# Interface chemistry of a minibinder against Ectocarpus glutathione peroxidase

The target is glutathione peroxidase from Ectocarpus.

Target sequence: MKITALLAFLVGLVRMYAKSLELSDFTVLDGHGNPYPLATLRHVPAVLIVNVASHCGYTDRDYRELQALRAKHDEDQLAIVAFPCNQFGAQEPGTWEEIASLADGKFGVTFPIMSKIDVNGLHSSPIFAWLKAASGNPHDIPWNFTKFLVLCGSTVKRYSHEVNPMQMDDMITNARSFCGASDDEAGGGTGEL

Starting binder: MKELEKKIAKEFLKSPEYKELGPEAKKIIKKLVKDLNTPEKKFDPEILKAAQNLVEKIEKENQ

The predicted pose of the binder on its target:
């Protein structure tokens, strides 16, 4: 089929292009609309990016487990960055203050919650376009609590909403070894990653 | 890009599948190929976003 060959070629180009970009190339907006440069996370071997919602069947499970991961790993090992998104079942209608208040009050969340965004469509955030492409799975995000684990700033693994956050714990624990970060080079004393 | 990838891209840009695309889609694909061949100007998050949107549009049309 001609359309299949076109798609295969285009997906390949998009993936190659995405591999020339890194997490540190993106700036997002925090809940107050201020720039949050992801370059500040370049030294963190595992960055977990999740589209979240306050009123989803997965909300309780995933907020509790994301916070458990946050508590288990120090900030040098894991960063969690959550993006409220109202595109799935309209389950994130609130203001940022309402969203943050629920996350803190009910689940004790201490990881940052960014401004609400779109993750699919014409007005989607460029960070999510990159996450989809770099993961090798360019399809639309199908639901709340889709997870992207960014390893060493550039290797992206995508997990469906049905995968519990704690299932990623082994990958997070071993993130440096998956991306060669264990090669700390004795010579020169450079902090390369 | 590797030499094989450059050859495949060059052949694709001459293909009927490419020539039948609308002008906006062609512009996106040409920019992707150009950037991949020019390492010093290698990335633009907005071009990646446009290209990903094109993939999604074609998949949904499935025709």
């Amino acid at each position: 089929m001609k359309i299949t060959a076109l798609l295969a070629f285009l997906v390949g180009l998009v993936r190659m292009y995405a591999k020339s970009l890194e997490l540190s190339d993106f700036t997002v907006l925090d809940g107050h609309g201020n720039p949050y440069p992801l370059a500040t996370l370049r030294h963190v071997p595992a960055v977990l990016i999740v589209n979240v919602a306050s009123h989803c069947g997965y909300t309780d499970r995933d907020y509790r487990e994301l916070q458990a991961l946050r508590a288990k790993h120090d900030e040098d090992q894991l960063a969690i960055v959550a993006f409220p998104c109202n595109q799935f079942g309209a389950q994130e209608p609130g203001t940022w203050e309402e969203i943050a208040s629920l996350a803190d009050g009910k689940f004790g969340v201490t990881f940052p919650i960014m401004s609400k965004i779109d993750v699919n469509g014409l007005h989607s955030s460029p960070i999510f376009a990159w996450l989809k492409a770099a993961s090798g799975n360019p399809h639309d995000i199908p639901w709340n609590f889709t997870k992207f684990l960014v390893l060493c700033g550039s290797t992206v693994k995508r997990y469906s909403h049905e995968v519990n956050p704690m299932q990623m714990d082994d990958m997070i624990t071993n993130a440096r070894s998956f991306c060669g970060a264990s090669d700390d080079e004795a010579g020169g004393g450079t902090g390369e990653l | 890009m590797k030499e094989l990838e450059k050859k495949i891209a060059k052949e694709f840009l001459k293909s009927p599948e490419y020539k039948e695309l609308g002008p906006e889609a062609k512009k996106i694909i040409k920019k992707l190929v150009k950037d991949l061949n020019t390492p010093e100007k290698k990335f633009d998050p907005e071009i990646l976003k446009a290209a990903q949107n094109l993939v999604e549009k074609i998949e949904k049309e499935n025709q």

All structures and binding outcomes here are predictions, with no experimental measurement behind them.

## The target helix around Y17

Introduced into the starting design, E5H/D44P/V55I is predicted to impair binding. Binder H5 rests against target M16 and I55 reaches target P138, but position 44 loses its backbone hydrogen bond to target Y17. Proline lacks an amide hydrogen and restricts the backbone, which may outweigh the added packing. The starting sequence remains the working design.

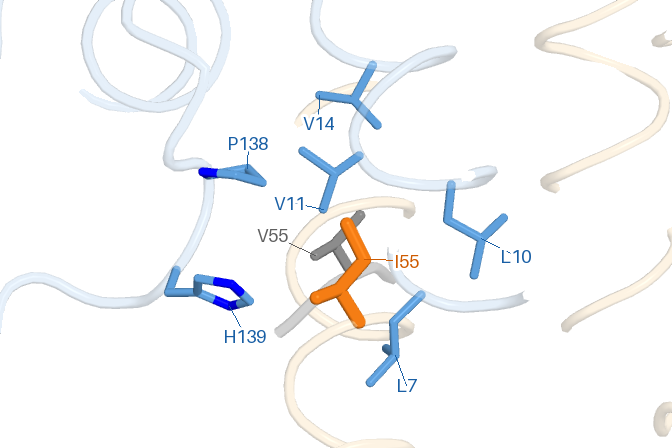
V55I beside target L10, V11 and P138, with the old side chain gray, the new one orange and target residues blue. In every panel, a dashed line is a polar contact in that particular model; the text counts only contacts that most of the models share.

Our model estimates that L32Y/L36I/E56W/K60Y greatly diminishes binding. Binder L36 lies against target L13, M16 and Y17, whereas isoleucine, branched nearer the backbone, holds none of them. This loss plausibly outweighs the new contacts of Y32 with target M16 and W56 with target L122. Position 60 stays off the interface.

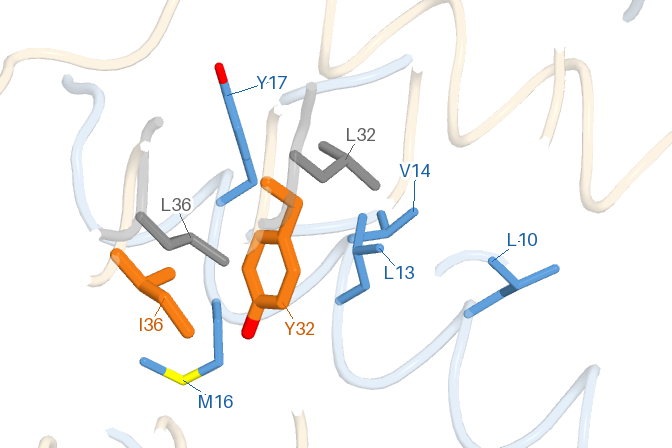
L32Y and L36I near target L13, M16 and Y17.

Candidate E5G/L21I/L36T behaves as a severely compromised binder in the prediction. Binder I21 settles against target L6, but G5 offers no side chain, and the shorter, polar T36 only grazes target M16 and Y17. Lost hydrophobic cover over this helix is again a likely cause.

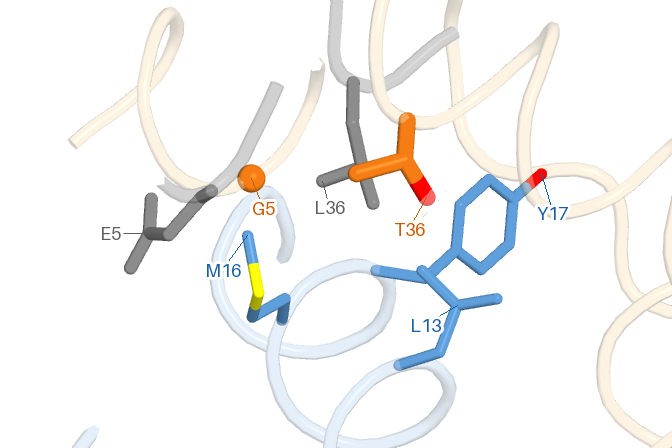
L36T and E5G with target L13, M16 and Y17.

## Target S20 and the surface from L122 to D140

For F43A/Q52M, the predicted binding verdict is favorable. Binder Q52 touches target A129, while the flexible, nonpolar M52 spreads across target V14, K132, A133 and P138. The small A43 keeps contact with target L21 and adds target Y17 and a backbone hydrogen bond to target S20, suggesting that the loop can approach more closely. Both swaps enter the working design.

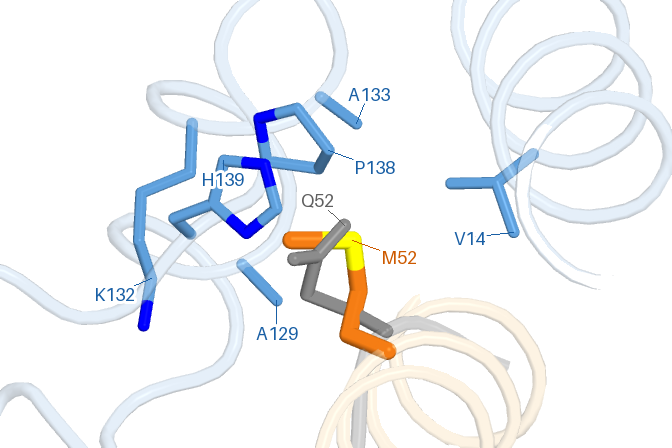
Q52M among target V14, K132, A133 and P138.

Placed in the working design, F12W/L36Y/L48F weakens predicted binding. Binder W12 and F48 touch more of the target, but Y36 retains only target M16, and the backbone bond from A43 to target S20 disappears. The larger rings may displace neighboring contacts that matter more than those they add.

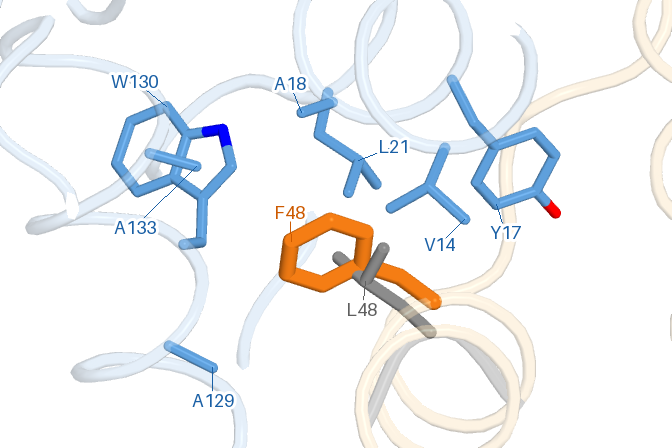
L48F amid target V14, Y17, A18, L21 and W130.

The model estimates that K2S/K49R/E56R boosts binding. Binder E56 holds a negative charge near target D140, and R56 replaces that repulsion with a salt bridge, the likeliest source of the gain. R49 keeps a hydrogen bond to the backbone of target S124, while position 2 has no lasting contact before or after. All three swaps are carried forward.

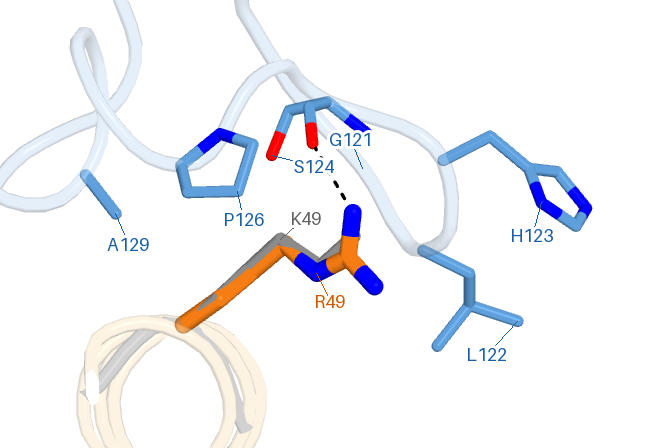
K49R alongside target L122, S124 and A129.

Candidate V33L/A43I/D44H is modelled as a poorer binder. L33 meets target L13 just as valine does, but I43 leaves the target and H44 scarcely reaches it. The loop thereby forfeits its backbone hydrogen bonds to target S20 and Y17, perhaps because the bulkier side chains prevent a close approach.

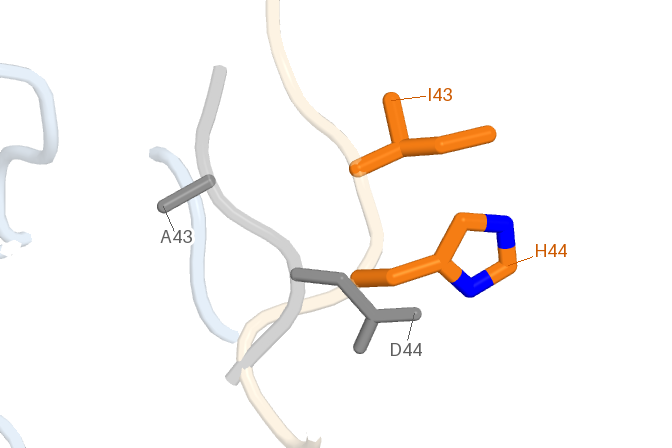
A43I and D44H, with the old binder laid onto the new pose and no target residue near enough to draw.

## The target helix from L7 to A18 and neighboring D140

For K41L/L54K/E59Q, the computed verdict is unfavorable. Binder L54 covers target L10, a nonpolar contact that the charged K54 abandons. Q59 stays against target L7 but drops the hydrogen bond to target H139, and L41 finds no partner. The lost leucine packing is a reasonable, though unisolated, explanation.

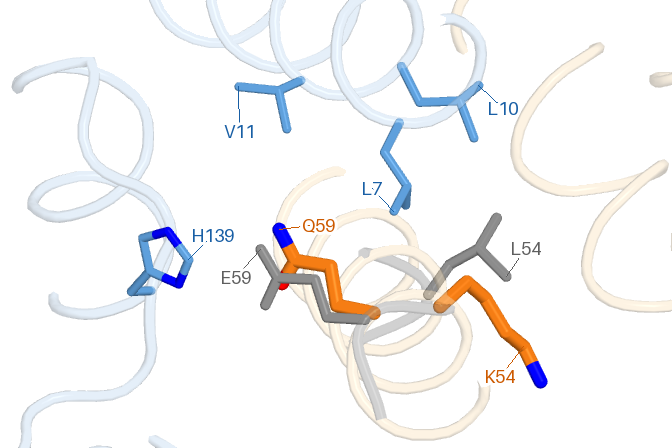
E59Q and L54K near target L7, L10 and H139.

Applied to the working design, R56K/E59K leaves predicted binding about the same. Binder K56 preserves the salt bridge to target D140, so either positive side chain appears to serve. K59 still lies against target L7 without bonding to target H139, which suggests that this bond is dispensable. The pair is not adopted.

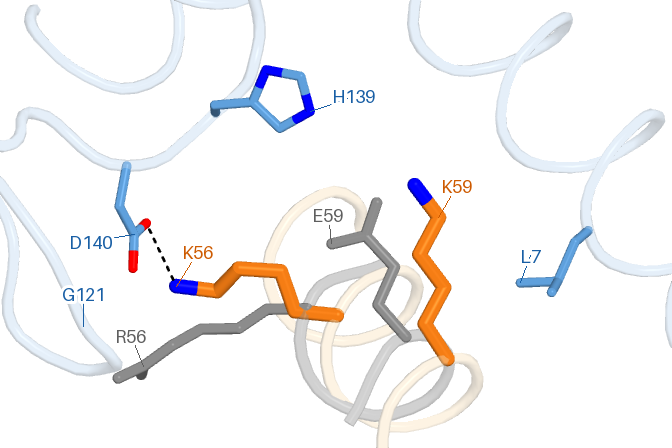
R56K and E59K with target L7, H139 and D140.

By the model's estimate, L32W/V33W/A43V/L48W sharply reduces binding. The replaced residues fit against a stretch of the target that includes L13, Y17 and A18, and three tryptophans may overcrowd it. The binder cannot be placed reliably, however, so there are no new contacts to explain the result.

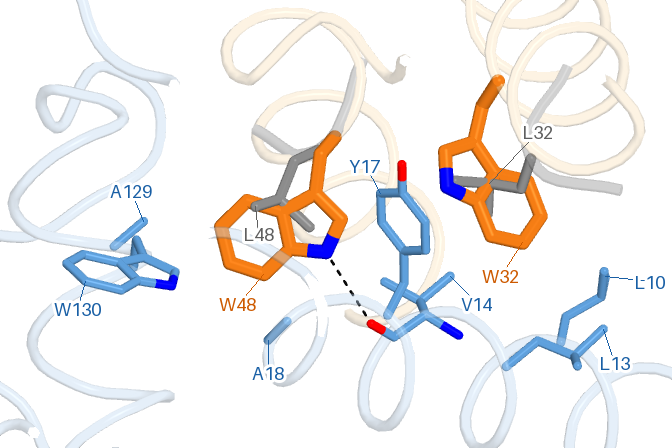
L48W and L32W with target L13, Y17, A18 and W130.

Candidate E17I/A51M/V55I/R56K emerges as an improved binder in the prediction. Binder A51 hardly reaches target V14, whereas the longer M51 lies across target L10 and V14, apparently filling spare hydrophobic space. Position 17 trades its contact and hydrogen bond with target M1 for nonpolar packing against target L6. I55 and K56 keep their predecessors' partners, so M51 and I17 are the more probable contributors. All four swaps join the working design.

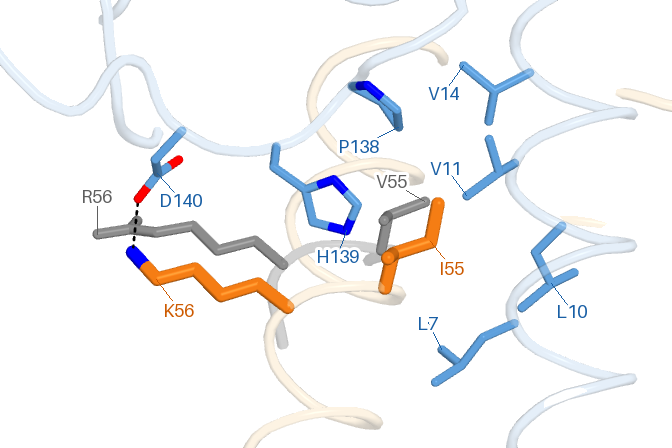
V55I and R56K beside target L10, V11 and D140.

## Contacts around target Y17, L21 and A129

For D35N/P45V/M52F/I58F, the modelled verdict is unfavorable. Binder V45 and F58 widen their contacts, and F52 exchanges target K132 for target V14. However, N35 loses the hydrogen bond that aspartate makes with target Y17, and binder K42 loses a salt bridge to target D25. The extra nonpolar contact seems not to repay these polar losses.

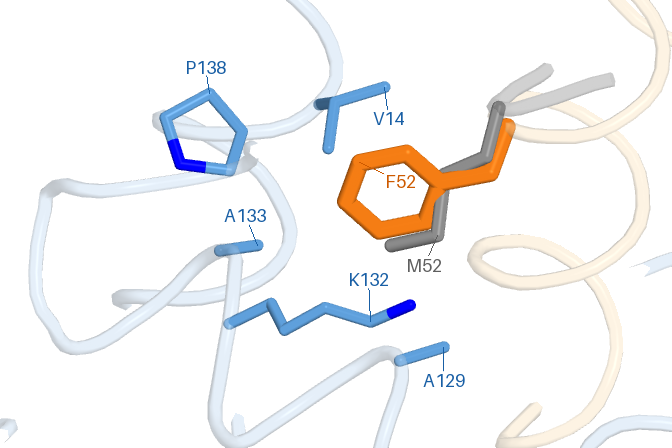
M52F among target V14, A129, A133 and P138.

Swapped into the working design, L21I/L36Q/A43R/M52G strongly impairs predicted binding. Binder G52 gives up all of methionine's packing against target A129, K132, A133 and P138, and glycine also tends to destabilize helices. The polar Q36 releases target M16. R43 still hydrogen-bonds to target S20 and binder I21 meets target M1, but these contacts apparently cannot compensate.

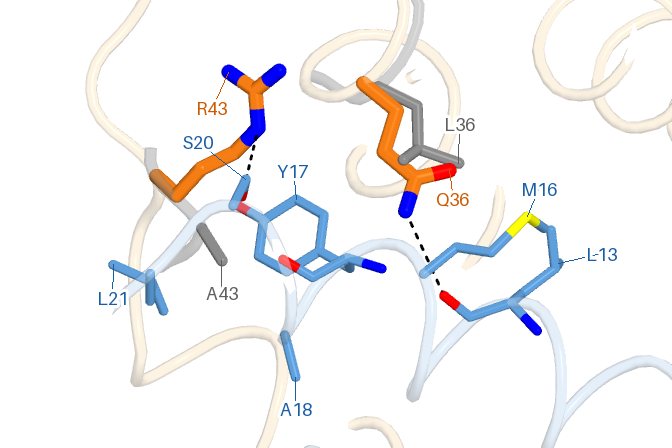
A43R and L36Q near target M16, Y17, S20 and L21.

Our model estimates that L32I/R49K/I55S lowers binding. Binder I32 keeps the same partners, and K49 retains the hydrogen bonds to the backbone of target L122 and S124. The clearest change is at position 55, where the small, polar serine cannot reproduce isoleucine's packing against target L10 and V11, probably accounting for much of the decline.

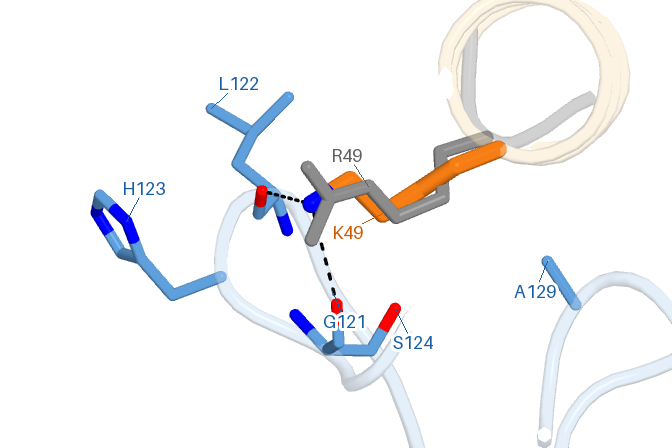
R49K alongside target L122, S124 and A129.

Candidate S2K/A43F is predicted to behave as a weaker binder. The restored F43 touches target L21, F26 and W130, but sacrifices contact with target Y17 and the backbone bond to target S20, while binder K42 loses packing nearby. Because position 2 remains off the interface, this comparison comes close to isolating the benefit of alanine at 43. Neither swap is kept.

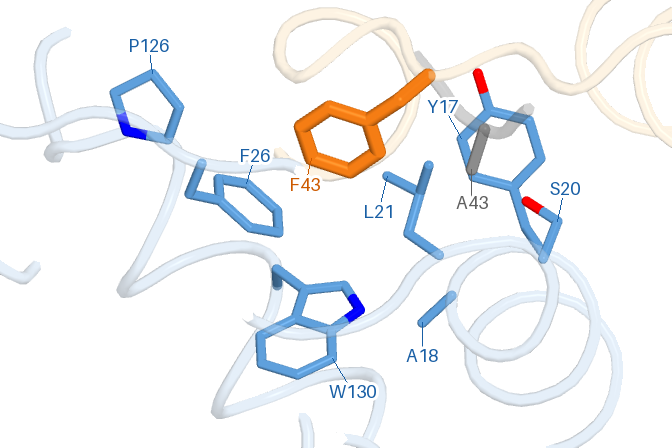
A43F with target Y17, S20, L21, F26 and W130.

## The interface as a whole

The best design carries K2S/E17I/F43A/K49R/A51M/Q52M/V55I/E56K and is predicted to bind far better than the starting binder, with a confidently modelled interface.

Final binder: MSELEKKIAKEFLKSPIYKELGPEAKKIIKKLVKDLNTPEKKADPEILRAMMNLIKKIEKENQ

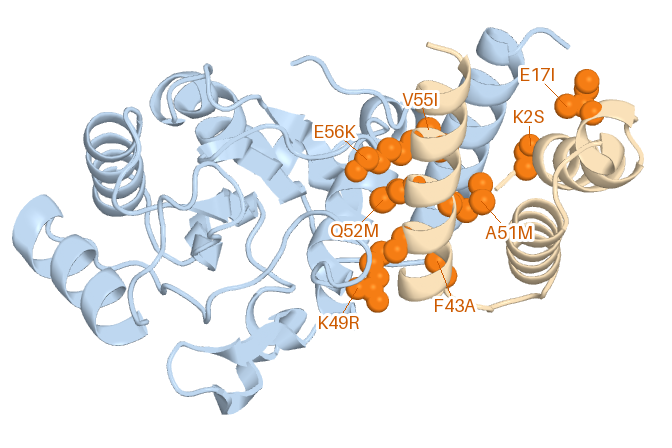
The final complex, with the target pale blue, the binder pale orange and side chains that differ from the start as orange spheres.

The predictions favor a binder that covers the target's hydrophobic helix, from L6 to A18, largely with aliphatic side chains: leucine at binder positions 32, 36 and 48, isoleucine at 17, methionine at 51, and valine or isoleucine at 55. Methionine at 52 extends this surface toward target A133 and P138. They also favor lysine or arginine at 56 opposite target D140, a similar side chain at 49 reaching the backbone of target S124, and aspartate at 35 bonded to target Y17. In the binder loop, A43 and D44 support backbone hydrogen bonds to target S20 and Y17.

Since the swaps come in groups, these individual preferences remain inferences. Within that limit, the predictions argue against replacing binder L36, enlarging position 43, putting proline or histidine at 44, or facing target D140 with a negative charge. They likewise disfavor stripping the nonpolar side chains from 52, 54 or 55, and crowding the center of the interface with aromatic rings.